Designing a small binder for the molybdopterin synthase sulfur carrier subunit

Our target was the bacterial molybdopterin synthase sulfur carrier subunit, a small protein that delivers sulfur during molybdenum cofactor biosynthesis.

Target sequence: MITVHIKLFALGRELIGTGELDWNCPEGTTVETLLKQLKNEYPRFAELTSFLTAVNMEYVEPNTALKDGDEVAIIPPVSGG

Starting binder, 82 residues: SLERRRLLARERRLIKAIALIKDRKSYNQGMLRKQQRKMAAGPSEEPRAAMRQIRGPIRVFDEGLARTRRNLAETRRKLRAL

Structure prediction before any mutation:
């Protein structure tokens, strides 16, 4: 098991109820799998239909593998006004 | 009045929206600074590509800030007119 530190912004923060969340997951968990796990625990998170994901301050692709202690930021774009 | 309450609620939402955009922009600026430090230590394609990926979102956040600030100013003008 690994622990990652999730940072949430804007609507993502509202839907989960916090701006920071520690998450335990199996070794080899990818960003994509992490996001599915979040949607399972927080069903309303599915309302966030668009966002970018950064790992340790770098934008990444969904198949990126996570390591223990990684910071995962979920960054919604600014939609129209 | 009902109109005044509606405009005050809109004002609060716009102020919050500005703060949330600034928060995301600030995080992206930190990401950009990290890549700029890598480039200064040794120019290469990896941090160069990362900077291209970060600058787009920063431009989008700047445009969102400008639009939201204009909307806030308009809301405040309407409040002053009541």
């Amino acid at each position: 098991m690994i622990t990652v530190h999730i940072k949430l912004f804007a609507l993502g923060r509202e839907l989960i109820g916090t701006g920071e969340l520690d998450w335990n997951c199996p070794e080899g968990t990818t960003v994509e799998t992490l996001l599915k796990q979040l949607k399972n625990e927080y069903p309303r998170f599915a309302e966030l239909t668009s966002f970018l994901t950064a790992v340790n301050m770098e934008y990444v692709e969904p198949n990126t593998a996570l390591k223990d202690g990684d910071e995962v930021a979920i960054i919604p774009p600014v939609s129209g006004g | 009045s009902l109109e005044r309450r509606r405009l005050l609620a809109r004002e609060r939402r716009l102020i919050k929206a500005i703060a949330l955009i600034k928060d995301r922009k600030s995080y992206n600026q930190g990401m950009l600074r990290k890549q700029q430090r890598k480039m200064a230590a040794g120019p290469s394609e990896e941090p160069r590509a990362a900077m291209r990926q970060i600058r787009g979102p920063i431009r989008v956040f700047d445009e969102g800030l400008a639009r939201t600030r204009r909307n806030l100013a308009e809301t405040r003008r309407k409040l002053r007119a009541l």

The site on the target included strand residues Lys7, Phe9, Leu52, Ala54, Ala73 and Ile75, with Arg13 on a nearby helix. Loops contributed Ala10, Asn56 through Tyr59, and the tail from Pro76 onward. The binder met this surface with two helices.

Nothing here was tested at the bench: every structure and every change in binding came from a model. A script chose the swaps, and each design was built from and compared with the best so far, which we will call the parent sequence.

Design 1. We begin with Asp23 to Ile and Val60 to Thr. On the binder's first helix, Asp23 had rested against the target's Phe9 and formed a salt bridge with its Arg13. Val60, on the second helix, had only brushed the target's Val78. Predicted binding was greatly reduced, and the model could not place the binder reliably. Isoleucine cannot pair with arginine, so the missing charge was a reasonable suspect, although two things had changed at once.

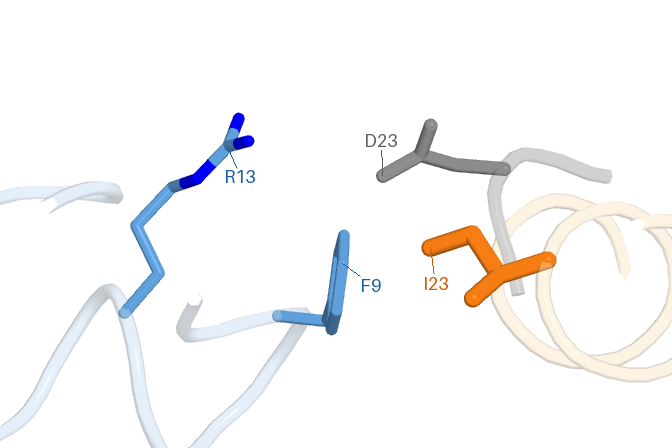
Asp23 to Ile near the target's Phe9 and Arg13, with the old side chain in gray, the new one in orange and target residues in blue. Each close-up shows one of several predicted models, with close polar atoms joined by dashes; the text follows the consensus of the predictions, so the two can differ.

Design 2. Next came Leu20 to Phe and Asp23 to Tyr. Leu20 had grazed the target's Ala10 and Arg13, one helical turn from the salt bridge made by Asp23. Predicted affinity decreased sharply, with no dependable arrangement for the complex. The acid was gone again, and two aromatic rings may also have crowded this corner.

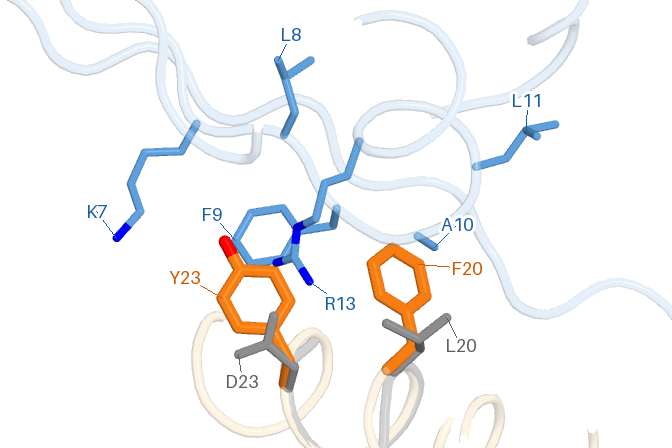
Leu20 to Phe and Asp23 to Tyr, overlaid on the parent's pose beside the target's Lys7, Phe9, Ala10 and Arg13.

Design 3. Here the swaps were Leu20 to Ile and Met31 to Ala. Leu20 was peripheral, whereas Met31, farther along the first helix, had lain across the target's Ala54, Met57, Glu58 and Tyr59. The modelled interaction got much weaker, and its geometry was uncertain. Alanine was probably too short to cover that patch, though the isoleucine may have contributed.

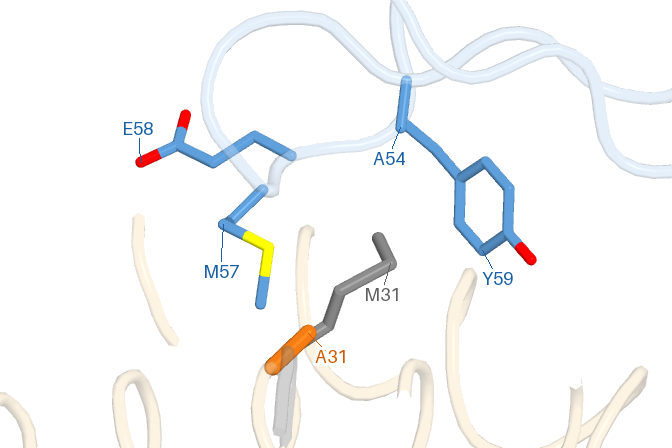
Met31 to Ala, overlaid on the parent's pose with the target's Ala54, Met57, Glu58 and Tyr59.

Design 4. This design combined Tyr27 to Leu with Lys34 to Pro. Tyr27 had nestled among the target's Lys7, Phe9, Met57, Ala73 and Ile75 while hydrogen bonding to its Glu71. Lys34 had hydrogen bonded to the backbone of the target's Asn56. The result was a large reduction in predicted binding, without a trustworthy pose. Either swap could explain it: leucine lacks the ring's broad face, and proline tends to disrupt a helix.

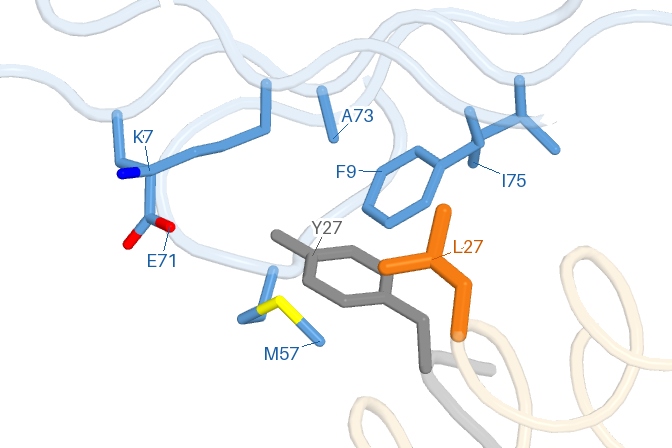
Tyr27 to Leu among the target's Lys7, Phe9, Met57, Glu71, Ala73 and Ile75.

Design 5. Now consider Asp23 to Glu and Tyr27 to Phe. The aspartate had paired with the target's Arg13, and the tyrosine had filled the hollow beside its Phe9, with the hydroxyl reaching its Glu71. Predicted binding was greatly improved, and this became the parent sequence. Glu23 kept the salt bridge and the contact with Phe9. Phe27 kept the ring's packing and gave up the hydrogen bond, which was apparently dispensable. Glutamate's longer reach and greater liking for helices may have helped, as may a less polar ring in a mostly greasy hollow, but we could not divide the credit.

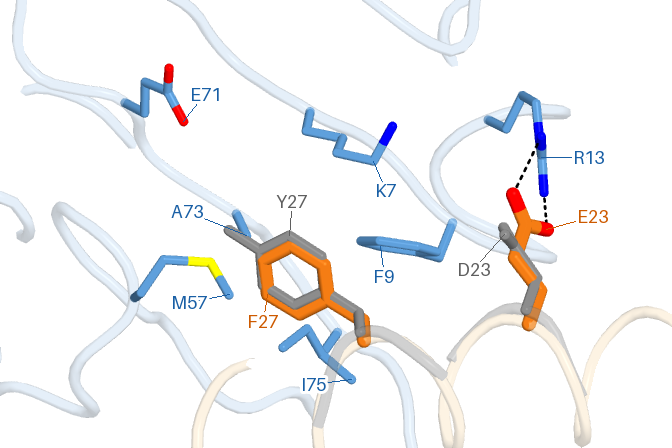
Asp23 to Glu and Tyr27 to Phe, with the target's Lys7, Phe9, Arg13, Met57, Glu71, Ala73 and Ile75.

Design 6. On the second helix we had Gln53 to Met and Phe61 to Leu. Gln53 had skimmed the target's Tyr59, and Phe61 had leaned on its Val78. Predicted affinity decreased. Met53 packed against Tyr59, Leu61 still reached Val78, and the binder's Met31 and Lys34 gained contacts. However, its Leu20 and Arg24 left the target's Ala10, and its Ile21 left Val78. Perhaps the smaller residue at 61 let the binder shift at that end's expense.

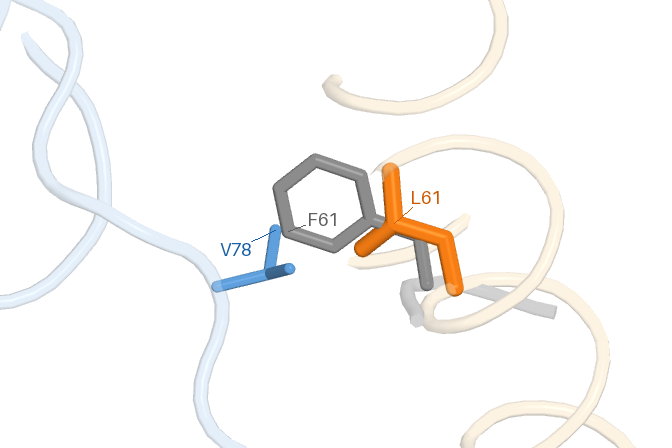
Phe61 to Leu beside the target's Val78, with the old binder overlaid on the new pose.

Design 7. The next pair was Ile21 to Thr and Ile54 to Val. Ile21 had pressed against the target's Val78, and Ile54 against its Tyr59. The modelled interaction became far weaker, and no convincing complex emerged. Both swaps trimmed nonpolar surface, plausibly loosening the binder at two separate points.

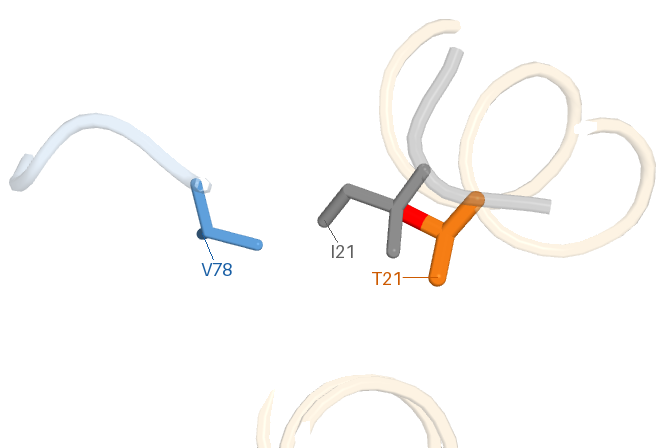
Ile21 to Thr, overlaid on the parent's pose beside the target's Val78.

Design 8. We then came to Met31 to Leu and Gly64 to Ser. In this parent sequence, Met31 had packed against the target's Met57 and Tyr59, while Gly64 had made glancing contact with its Val78. Predicted binding was severely reduced, leaving the binder's position unresolved. Branched leucine may not have fitted where flexible methionine did, or there may have been no room for a side chain at 64.

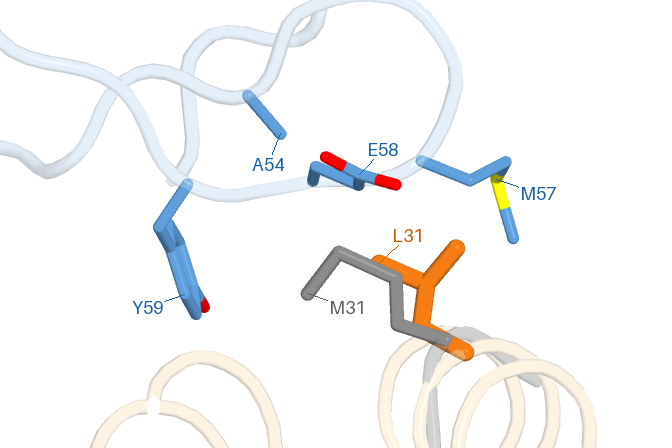
Met31 to Leu, overlaid on the parent's pose with the target's Ala54, Met57, Glu58 and Tyr59.

Design 9. These swaps were neighbors: Glu23 to Met and Arg24 to Gly. Glu23 had held the salt bridge to the target's Arg13. Arg24 had stretched over the target's Phe9, Ala10, Ile75 and Pro76, hydrogen bonding to the backbone of Pro76 and Pro77. There was a steep decrease in predicted affinity, and the model settled on no reliable pose. Removing both charged side chains, and putting flexible glycine into a helix, offered several likely causes.

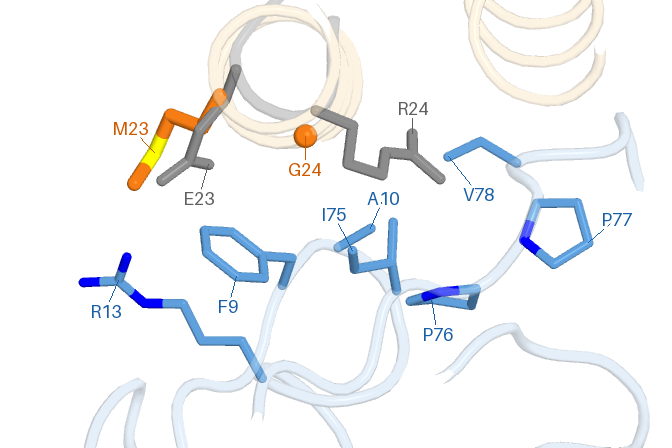
Glu23 to Met and Arg24 to Gly, with the target's Phe9, Ala10, Arg13 and Ile75 through Val78.

Design 10. This one paired Ala19 to Pro with Val60 to Thr. Ala19, in the first helix, had made no consistent contact with the target, and Val60 had just reached its Val78. The modelled interaction got stronger, so both swaps entered the parent sequence. Neither new residue gained a contact, although the binder's Phe61 now packed against the target's Pro77. A small adjustment of the helices was possible, but the contacts did not really explain the gain. Since Thr60 was tolerated here, Ile23 looked the likelier problem in design 1.

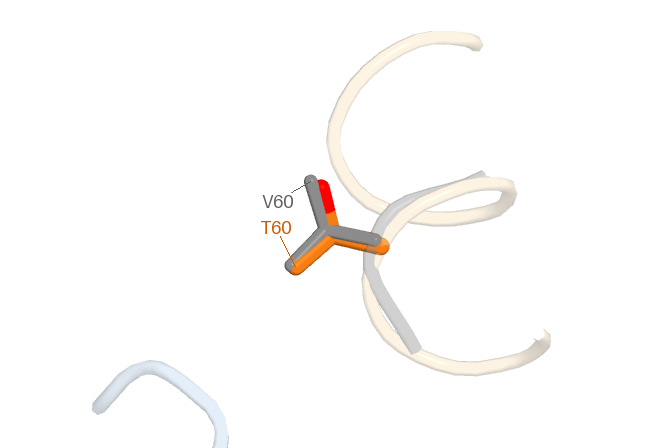
Val60 to Thr, with no target residue near enough to be drawn.

Design 11. Take Glu23 to Gln and Arg67 to Lys. Glu23 had engaged the target's Phe9 and Arg13, while Arg67, on the second helix, had lightly touched its Val78 and Ser79. Predicted binding was reduced. Gln23 made no salt bridge and only grazed its former partners, and Lys67 brushed the target's Gly81. Farther away, the binder's Gln35 lost a hydrogen bond to the target's Glu58, and its Pro57 slipped off Leu52. Glutamine is nearly glutamate's shape, so this suggested that the charge mattered, although the lysine was not tested alone.

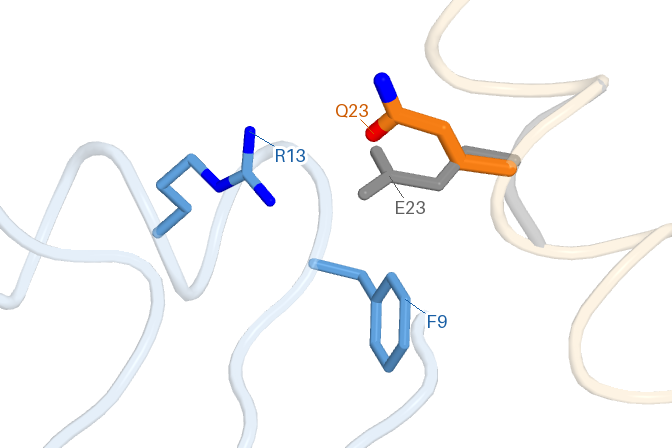
Glu23 to Gln beside the target's Phe9 and Arg13.

Design 12. The swaps here were Arg24 to Lys and Arg67 to Ile. Arg24 had linked the target's Phe9 and Ala10 region to the backbone of its tail, and Arg67 had skirted that tail. Predicted affinity decreased substantially. Lys24 kept the backbone hydrogen bonds but lost the target's Ala10, and Ile67 made no lasting contact. The binder's Lys34 gained a salt bridge to the target's Glu58, while its Met31 lost Ala54 and Glu58. Arginine's broad, flat tip may have fitted better, but these modest changes did not fully account for so large a drop.

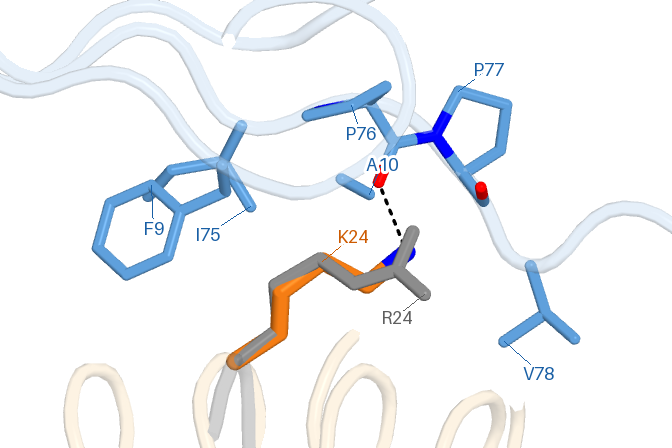
Arg24 to Lys, with the target's Phe9, Ala10 and Ile75 through Val78.

Design 13. Next were Glu23 to Asp and Arg24 to Met. The old pair had supplied the salt bridge to the target's Arg13 and the hydrogen bonds to its Pro76 and Pro77 backbone. The modelled interaction got weaker. Met24 preserved the packing but could not donate those hydrogen bonds. Asp23 touched the target's Phe9 yet missed Arg13, which it had reached in the starting binder. The binder's Met31 and Phe61 also shed contacts, while its Asn71 found the backbone of the target's Gly80. Packing alone apparently did not replace the original polar links.

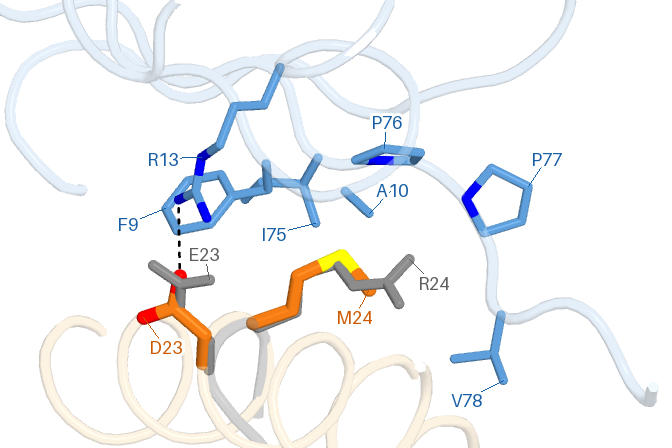
Glu23 to Asp and Arg24 to Met, with the target's Phe9, Ala10, Arg13 and Ile75 through Val78.

Design 14. We turn to Arg24 to Val and Phe27 to Leu. The original residues had both packed on the target's Phe9 and Ile75, at the center of the site. Predicted binding was much reduced. Val24 scarcely reached its neighbors, and Leu27 kept the target's Phe9, Met57 and Ile75 but lost Lys7 and Ala73. The binder's Pro57 and Phe61 lost packing too. The smaller side chains probably left the center underfilled and unsettled the second helix.

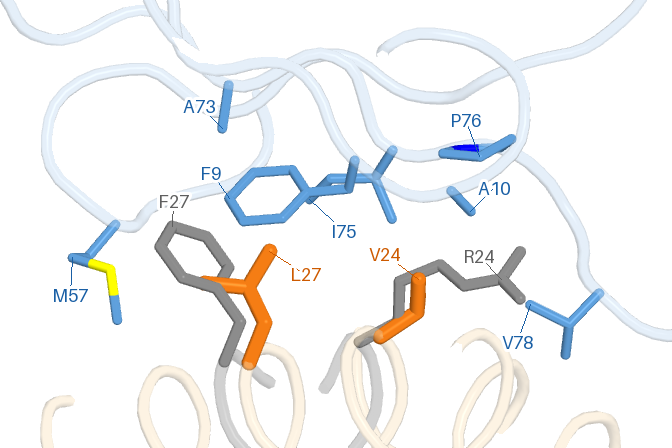
Arg24 to Val and Phe27 to Leu, with the target's Phe9, Ala10, Met57, Ala73, Ile75, Pro76 and Val78.

Design 15. This design carried Gly30 to Leu and Gln35 to Lys. On the first helix, Gly30 had just touched the target's Met57, and Gln35 had hydrogen bonded to its Glu58. Predicted affinity fell a long way, and the pose was unreliable. A lysine near a glutamate seemed chemically reasonable, so crowding by leucine was the more natural suspicion, though it remained untested.

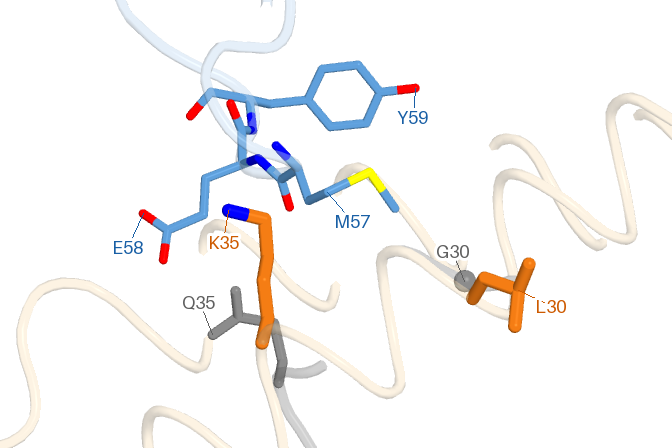
Gly30 to Leu and Gln35 to Lys, overlaid on the parent's pose with the target's Met57, Glu58 and Tyr59.

Design 16. Here we had Gln53 to Phe and Pro57 to Val, both on the second helix. Gln53 had made only light contact with the target's Tyr59, while Pro57 had packed on its Leu52 and Tyr59. Predicted binding was improved, and both swaps were kept. Phe53 now covered Leu52 and Tyr59, which Val57 only brushed. The binder's Lys34 gained packing and a salt bridge with the target's Glu58, while Gln35 lost its hydrogen bond there and Met31 lost Ala54 and Glu58. The ring may have covered this patch better, and removing proline may have steadied the helix.

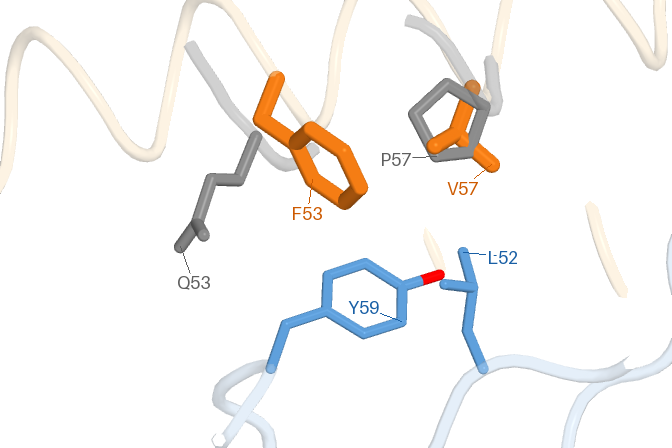
Gln53 to Phe and Pro57 to Val beside the target's Leu52 and Tyr59.

Design 16 was the best overall, carrying the swaps from designs 5, 10 and 16. Its modelled interaction was far stronger than the starting binder's, and its interface was predicted with confidence.

Final binder: SLERRRLLARERRLIKAIPLIKERKSFNQGMLRKQQRKMAAGPSEEPRAAMRFIRGVIRTFDEGLARTRRNLAETRRKLRAL

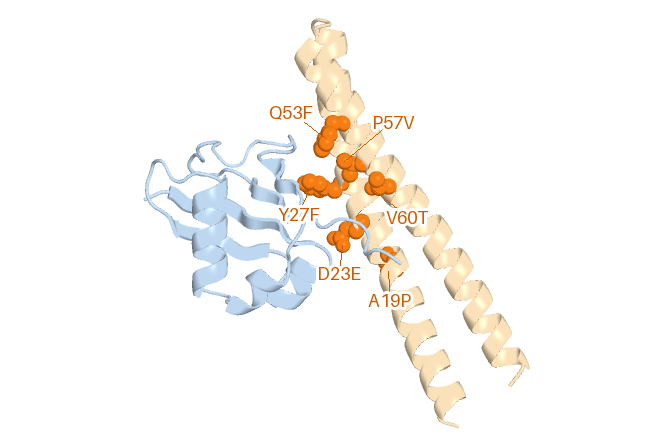
The whole final complex, with the target in pale blue, the binder in pale orange and side chains that differ from the start as orange spheres.

So what did this target want? At the center, the predictions favored an aromatic ring at binder position 27, in the hollow around the target's Phe9 and Ile75, with no need for a hydroxyl. They favored glutamate at 23, facing the target's Arg13, and arginine at 24, combining long packing with hydrogen bonds to the tail's backbone.

Around that center, the favored binder placed Met31, Phe53 and Ile54 on the patch surrounding the target's Tyr59, to which Asn28 hydrogen bonded. Its Ile21 and Phe61 covered the target's Val78, and its Lys34 and Lys38 paired with the target's Glu58.

Because swaps came in pairs, the warnings were less certain for any single position. Still, the predictions argued against removing the acid at 23, replacing Arg24 or Met31, putting leucine at 27, shrinking the nonpolar contacts at 21, 54 and 61, or adding bulk at Gly30 and Gly64.